Q: The target is a C-methyltransferase domain-containing protein from a marine metagenome.

Target sequence: MKKINEYGNIEIPIDIDDSELIEATSKIHIHNLMNDGLLDSIDGKLQLTEKGQESLNRHYIDYQIDLLKLSKNLGDFYSYKINQLVKKVKGKAALYGASDTSKSFFAYIQNSGIDLECVIDDDIEKQKINYLGLQVISIDELNQFPIETIIIATIEFQDEIKHKTVEKFGDKYKIITLFNINGS

Starting minibinder: NKEIRKKLKKRYKYMKKQSGESKSVRIIVEMALTMIVENNFDEEVFNLVERVVEGRKFFKKLK

Here is the predicted structure of the unmutated complex.
């Protein structure tokens, strides 16, 4: 069902009388926006007023500010987690997970003094290229590298990867899950 | 605490589906939810994540 989008004529493809499914709550919101001077009906079409466009621009700025606040909180979180990681890592380490997500905290690991030797990823296509200056290997190649610690950096599938790694290697490596989302 | 984690995991899954030109926003939200799950609940950070998720949903519709 389509809903009238009361925030901009770019994204409001339907008028009020359109039979394409208007919910009662949408009609209330449209009425409130018109009463507030944010929205007008001209020739049966809804359009943003100048005041409505300014309100939309302000909401966009506030959204960007919220993103910046989150980014700052994440920086502090990464610093905290990596400082804890430094205390646990033994010898050289392999990072498990060559993802866009791990890129967001990779520099914190490199700047920490942790000696990253390689990256592990099960994706064959990722094994063909370097990841942020490190060789990407399969888990089967890990014995060719002087690794003592495996850092599991994945968020999704972290339990499967941990179980697979423990099953394959037993006690050979110290295995650390960097971010634990399952409460253990 | 357990209910908060369940709610956060649903939002995590939702945010992964909101890929597109803003991979940075998806990653920021993903890691913010991870932060909340790992730490004691912080209502201000949780509300901030909710506002960002709703803002992204809204502005993605507007393009």
């Amino acid at each position: 069902m389509k809903k009238i989008n009361e925030y901009g004529n770019i994204e409001i493809p339907i008028d009020i009388d359109d039979s394409e499914l208007i919910e009662a709550t949408s009609k209330i919101h449209i009425h409130n926006l018109m009463n507030d001077g944010l929205l007008d009906s001209i020739d049966g079409k809804l359009q943003l007023t100048e005041k409505g466009q300014e309100s939309l621009n302000r909401h966009y700025i506030d959204y960007q500010i919220d993103l910046l606040k989150l980014s700052k909180n994440l920086g502090d979180f990464y610093s905290y987690k990596i400082n804890q990681l430094v205390k646990k890592v033994k010898g050289k380490a392999a990072l498990y997970g060559a993802s866009d997500t791990s890129k967001s905290f990779f520099a914190y690991i490199q700047n920490s003094g942790i000696d990253l030797e390689c990256v592990i990823d099960d994706d064959i296509e990722k094994q063909k290229i370097n990841y942020l200056g490190l060789q990407v290997i399969s888990i089967d190649e890990l014995n060719q590298f002087p690794i003592e610690t495996i850092i599991i950096a994945t968020i999704e599938f972290q339990d499967e990867i941990k179980h697979k790694t423990v099953e394959k290697f037993g006690d050979k490596y110290k295995i650390i899950t960097l971010f634990n989302i399952n409460g253990s | 605490n357990k209910e908060i984690r369940k709610k956060l995991k649903k939002r995590y899954k939702y945010m992964k589906k909101q890929s597109g030109e803003s991979k940075s926003v998806r990653i920021i939200v993903e890691m913010a939810l991870t932060m909340i799950v790992e730490n004691n609940f912080d209502e201000e950070v949780f509300n901030l994540v909710e506002r960002v998720v709703e803002g992204r949903k809204f502005f993605k519709k507007l393009k």

A: Every structure and effect on binding here comes from computation, not experiment.

Q: The first candidate changes binder lysine 9 to alanine and lysine 61 to glutamate. Lys9, in helix 1, hydrogen-bonds to target Asn182; Lys61, in helix 3, grazes target Glu11. Does predicted binding retain, exceed or fall short of the starting level?

A: It falls short, so the start remains the current lead. No reliable bound structure emerges. Alanine cannot make that hydrogen bond, and glutamate may repel target Glu11, but either change could be responsible.

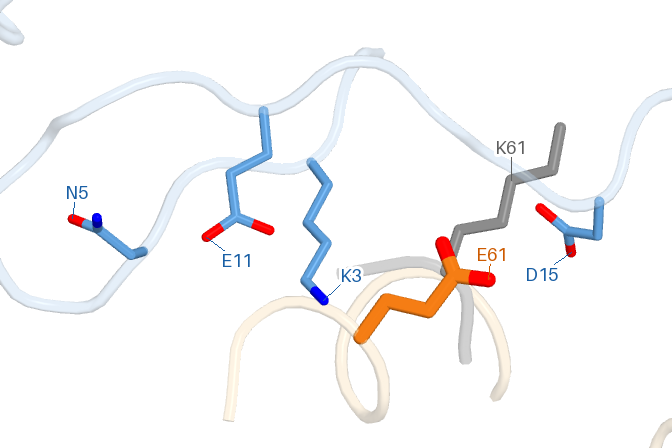
Binder lysine 61 to glutamate near target Glu11 and Asp15, with the old side chain gray, the new one orange and target residues blue. The close-ups each come from a single predicted structure, whose polar contacts are dashed; some don't hold up in repeat predictions, and the text doesn't count them.

Q: Next are glutamate 38 to histidine, glycine 55 to histidine and leucine 62 to phenylalanine. Glu38, in helix 2, forms a salt bridge with target Lys81, bonds to Asn180's backbone and contacts Phe77 and Phe179. In helix 3, Gly55 skims target Tyr63 and Leu62 meets target Leu56. Is predicted binding worse?

A: Yes, worse. The binder shifts, both histidines find hydrogen bonds, and the phenylalanine reaches additional hydrophobic residues. The vanished salt bridge and lost contacts elsewhere may outweigh those gains.

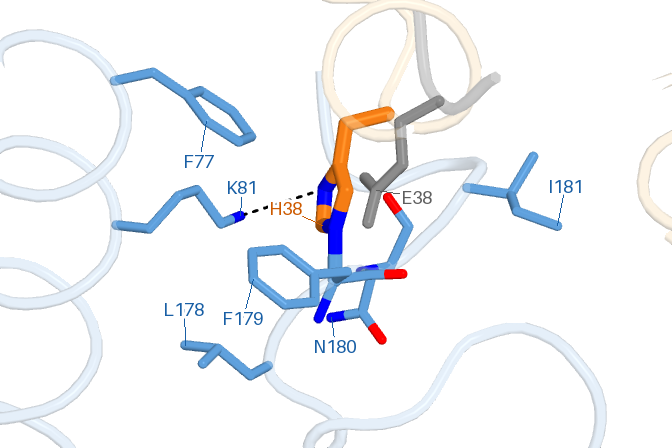
Binder glutamate 38 to histidine near target Phe77, Lys81 and Asn180.

Q: Rate tyrosine 12 to phenylalanine with valine 37 to alanine for predicted affinity. Tyr12, in helix 1, rests against target Ile155, and Val37, in helix 2, against target Ile181.

A: Null, most likely, and the lead stays. Both contacts fade, which suggests neither is essential here.

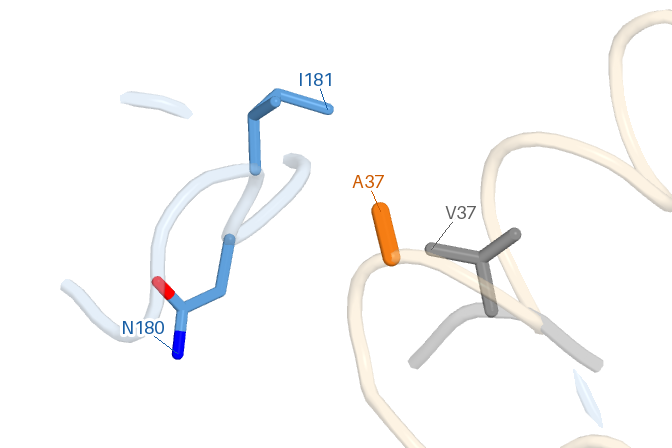
Binder valine 37 to alanine beside target Asn180 and Ile181.

Q: Verdict on glutamate 38 to tyrosine, glycine 55 to alanine and phenylalanine 59 to valine? Glu38 pairs with target Lys81, Gly55 lies by target Tyr63, and Phe59, in helix 3, nestles among target Leu56, His59, Tyr60 and Tyr63.

A: Strongly detrimental in the prediction, with no dependable placement of the binder. Losing both the acid and a well-surrounded aromatic ring plausibly weakens separate patches at once.

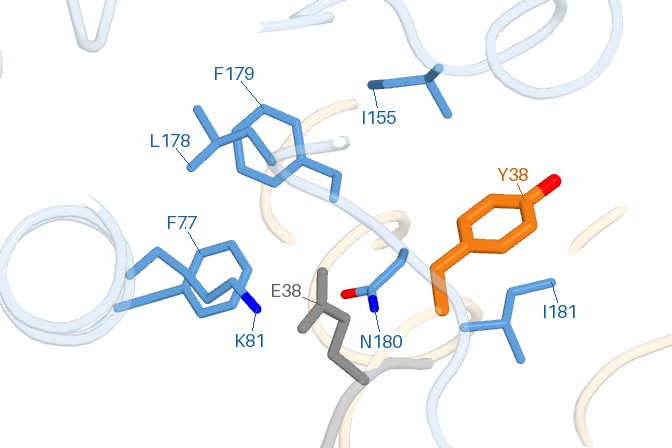
Binder glutamate 38 to tyrosine near target Phe77, Lys81 and Phe179.

Q: Take lysine 23 to arginine, arginine 51 to lysine and lysine 63 to isoleucine. Lys23, in helix 2, forms a salt bridge with target Asp100, as Arg51, in helix 3, does with target Asp66. Terminal Lys63 brushes target Glu11. How does modelled binding compare with the current lead?

A: It falls short. Both salt bridges go, binder Arg23 approaches the like-charged target Lys103, and Ile63 finds no lasting partner. Keeping the charge apparently does not guarantee the geometry for pairing.

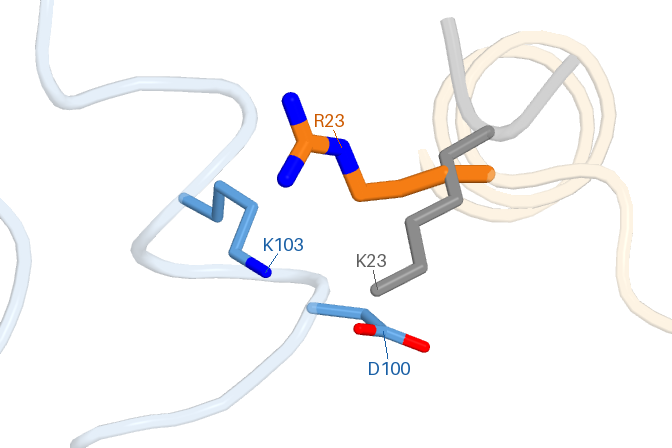
Binder lysine 23 to arginine near target Asp100 and Lys103.

Q: Now lysine 9 to arginine and methionine 35 to arginine. Lys9 bonds to target Asn182; Met35, in helix 2, lies against target Asn73 and Phe77. Is this expected to bind worse?

A: Yes, worse. Binder Arg35 hydrogen-bonds to target Asn73 and contacts Phe77 and Tyr78, but Arg9 loses its partner. That loss could explain it, as could placing a charge among aromatic residues.

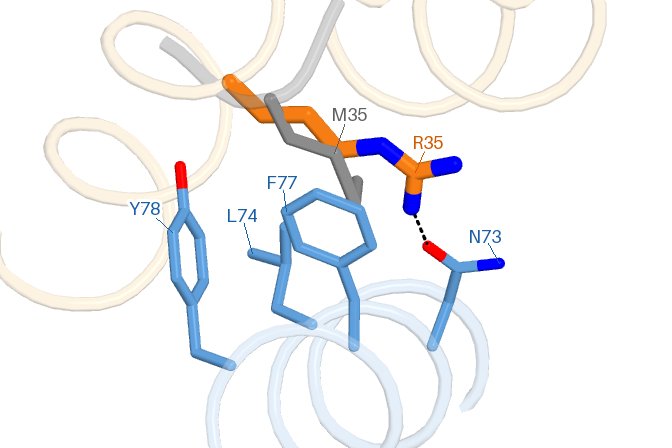
Binder methionine 35 to arginine near target Asn73, Phe77 and Tyr78.

Q: Rate leucine 48 to valine, valine 52 to tryptophan and leucine 62 to methionine, all in helix 3. Leu48 touches target Asp66, Lys69 and Leu70; Val52 touches target Asp66, Leu67 and Leu70; Leu62 touches target Leu56.

A: Very negative for predicted affinity. The model cannot place the binder with confidence. Shrinking one side chain while greatly enlarging its neighbor may spoil the fit between helices.

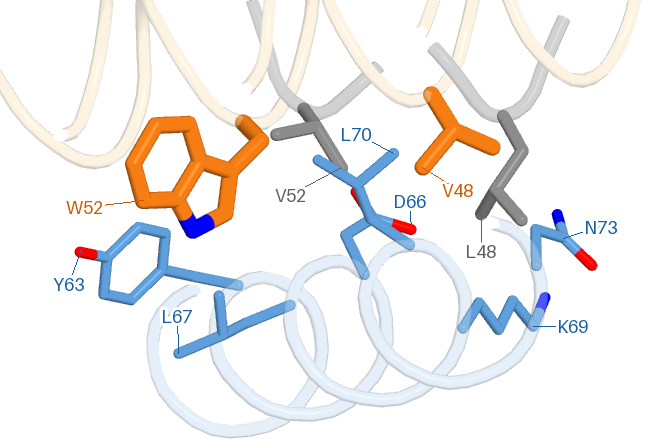
Binder valine 52 to tryptophan and leucine 48 to valine near target Asp66, Leu67 and Leu70.

Q: Verdict on valine 37 to leucine with glutamate 38 to aspartate? Val37 meets target Ile181, while Glu38 engages target Lys81 and the Asn180 backbone.

A: Predicted to be beneficial, so this becomes the current lead. Binder Leu37 still meets target Ile181, and Asp38 keeps both polar links. Binder Met31 and Thr34 also reach target Phe105 and Ile155, respectively. The shorter acid and larger hydrophobe may seat helix 2 better, though their contributions cannot be separated.

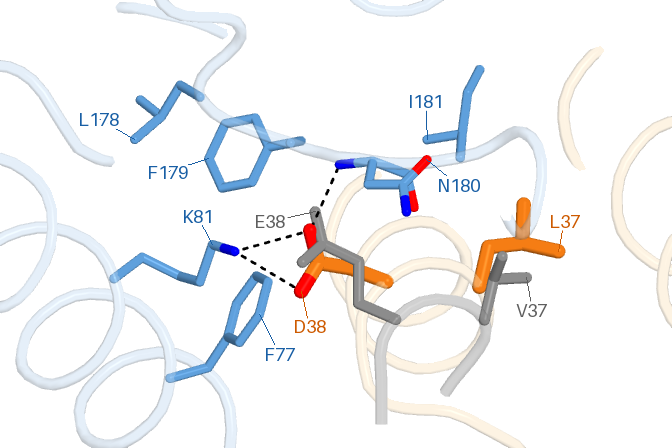
Binder glutamate 38 to aspartate and valine 37 to leucine near target Lys81, Asn180 and Ile181.

Q: From that lead come isoleucine 27 to histidine and methionine 35 to valine, both in helix 2. Ile27 contacts target Asp100 and Thr101; Met35 spans target Asn73, Leu74 and Phe77. Is predicted binding retained, exceeded or reduced?

A: Greatly reduced. Binder His27 gains a hydrogen bond to target Ser104, but Val35 keeps only target Phe77, and binder Met31 and Leu37 lose contacts. Valine's short reach and poorer helix propensity may contribute, as may histidine's different shape.

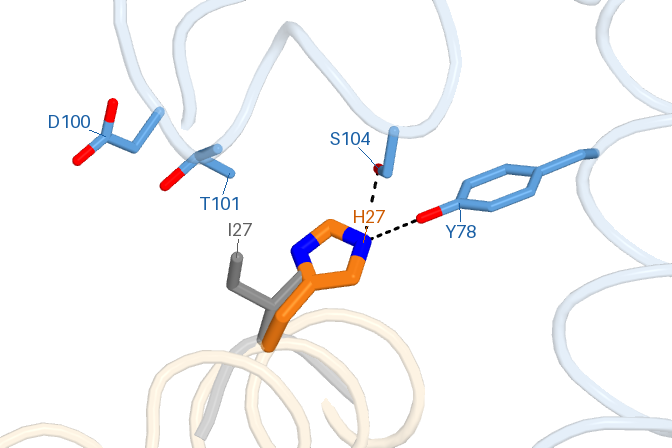
Binder isoleucine 27 to histidine near target Asp100, Thr101 and Ser104.

Q: Consider methionine 31 to alanine and arginine 56 to phenylalanine. Met31, in helix 2, sits among target Leu74, Tyr78, Thr101, Phe105, Ile155 and Phe179. Arg56, in helix 3, leans on target Tyr63. Is modelled binding worse?

A: No, it is comparable, and the lead stays. Binder Ala31 retains only target Leu74, while Phe56 keeps target Tyr63. A new salt bridge from binder Arg26 to target Asp100 might compensate, but the contacts do not fully explain this tolerance.

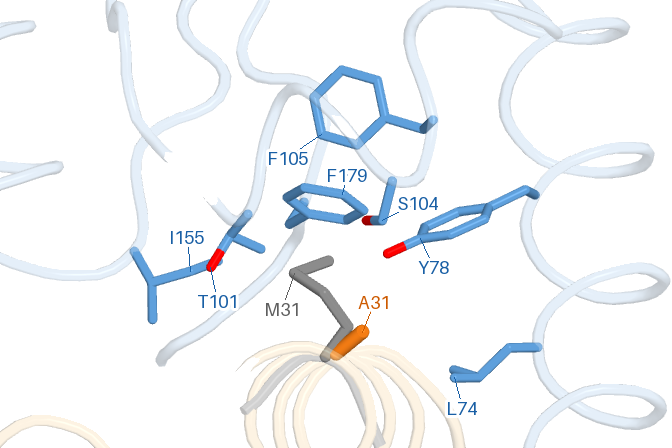
Binder methionine 31 to alanine among target Leu74, Tyr78, Phe105 and Phe179.

Q: Rate glutamate 21 to isoleucine, arginine 56 to serine and lysine 63 to glutamine for expected affinity. Arg56 touches target Tyr63; the other two, in a loop and at the tail, have no consistent partners.

A: Positive, most likely, and all three carry forward in the new lead. Binder Ser56 still touches target Tyr63, the other two remain unengaged, and binder Arg5 now meets target Asn182. These contacts offer no clear reason for the gain.

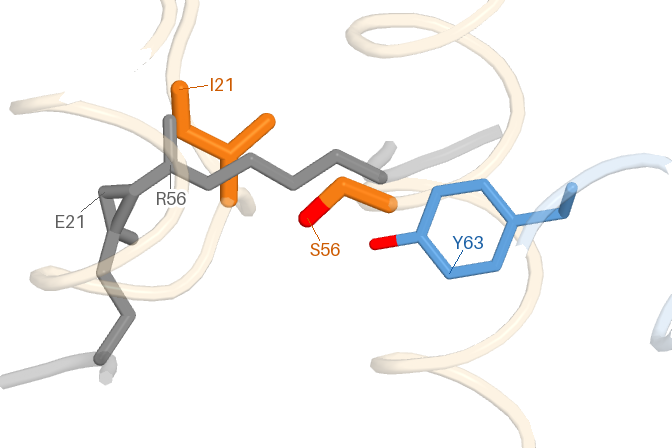
Binder arginine 56 to serine and glutamate 21 to isoleucine, with target Tyr63.

Q: Verdict on valine 52 to tryptophan with lysine 61 to asparagine? Val52 fits against target Asp66, Leu67 and Leu70, while Lys61 has no regular contact.

A: Detrimental, by prediction. Binder Trp52 reaches target Tyr63, Leu67 and Leu70, and Asn61 stays free. However, binder Val25 and Ile28 lose target Leu67, and Ile28 also loses Leu74. The bulky ring may push helix 2 away, consistent with the earlier tryptophan candidate.

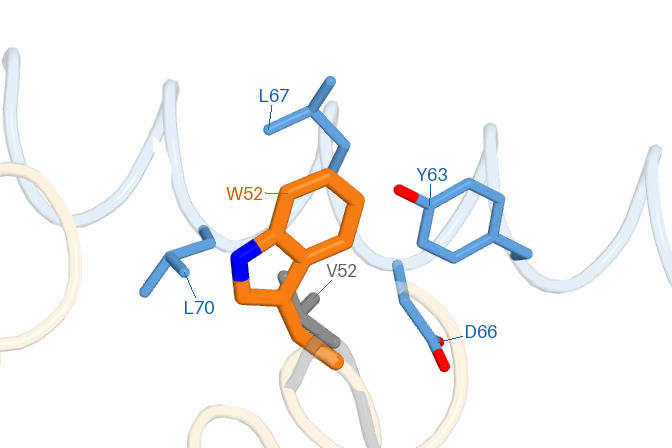
Binder valine 52 to tryptophan near target Tyr63, Leu67 and Leu70.

Q: Next are glutamate 30 to arginine and asparagine 39 to glutamine. Glu30, in helix 2, now only grazes target Thr101; Asn39, in the following loop, contacts target Phe77. Does predicted binding match, exceed or trail the current lead's?

A: It exceeds it, making this the lead. Both replacements keep the same partners. Glutamine's extra reach or a more favorable charge near target Asp100 might help, but the contacts do not show why.

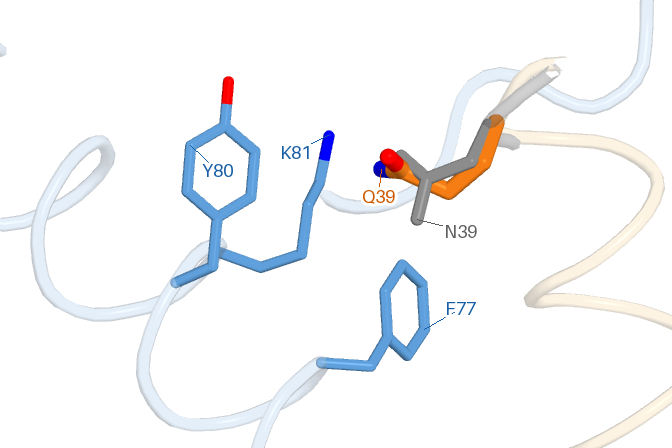
Binder asparagine 39 to glutamine near target Phe77, Tyr80 and Lys81.

Q: Take tyrosine 12 to histidine and isoleucine 28 to serine. Tyr12 touches target Ile155 and Glu156; Ile28, in helix 2, touches target Leu67, Leu70 and Leu74. Is this predicted to bind worse?

A: No, about equally, so the lead stands. Binder His12 keeps target Ile155, but Ser28 hardly reaches the leucines, and nearby hydrophobic contacts thin out. Why that costs so little is unclear.

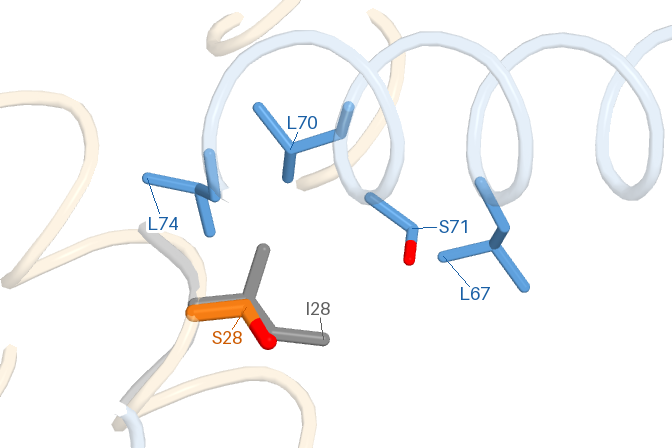
Binder isoleucine 28 to serine near target Leu67, Leu70 and Leu74.

Q: Rate tyrosine 12 to glutamate with lysine 61 to glutamate for predicted affinity. Tyr12 lies against target Ile155 and Glu156, and Lys61 is unengaged.

A: Negative, most likely. Binder Glu12 sits near the like-charged target Glu156, while Glu61 remains free. Binder Arg11 gains a salt bridge to that target glutamate, but Lys16 loses its own, and Arg5 and Lys9 lose hydrogen bonds. Repulsion may displace helix 1, which would fit the tolerance of uncharged rings at position 12.

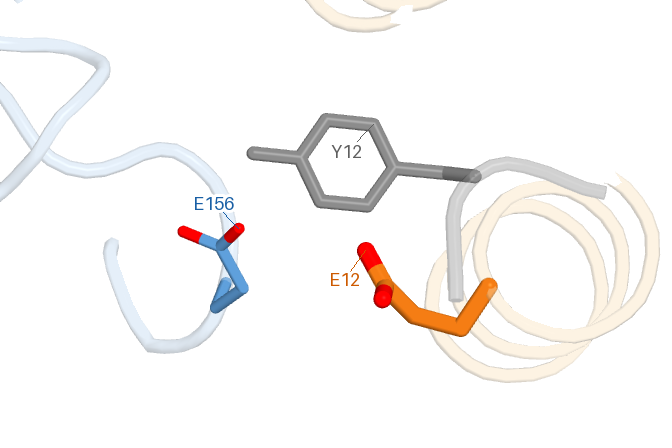
Binder tyrosine 12 to glutamate near target Glu156, with the old binder overlaid on the new pose.

Q: Which design comes out best overall?

A: The current lead, with far better predicted binding than the start and a confidently modelled interface. It carries Ile21, Arg30, Leu37, Asp38, Gln39, Ser56 and Gln63.

Final sequence: NKEIRKKLKKRYKYMKKQSGISKSVRIIVRMALTMILDQNFDEEVFNLVERVVEGSKFFKKLQ

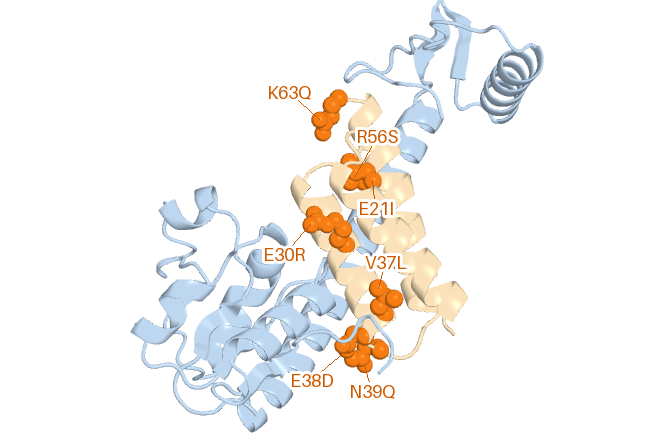
The final complex, with the target pale blue, the binder pale orange and side chains differing from the start as orange spheres.

Q: What does this target want from a binder?

A: The predictions favor hydrophobic contact along helices 2 and 3: binder Ile27 by target Thr101, Met35 against target Leu74 and Phe77, Leu37 against target Ile181, Leu48 and a compact Val52 over target Leu70, and Phe59 beside target Tyr60 and Tyr63. Binder positions 28 and 31 tolerate small residues in the combinations tried.

Around that surface, they favor an acid at binder position 38, aspartate in the best design, for target Lys81. Binder Lys16, Lys23 and Arg51 pair with target Glu156, Asp100 and Asp66, respectively, and binder Lys9 bonds to target Asn182.

They disfavor tryptophan at binder position 52, rings at 38, arginine or valine at 35, an acid at 12 and swapping the basic residues that form salt bridges. Every candidate replacing binder Lys9 or Lys61 also has weaker predicted binding. Because changes always come in groups, each single-position preference remains an inference.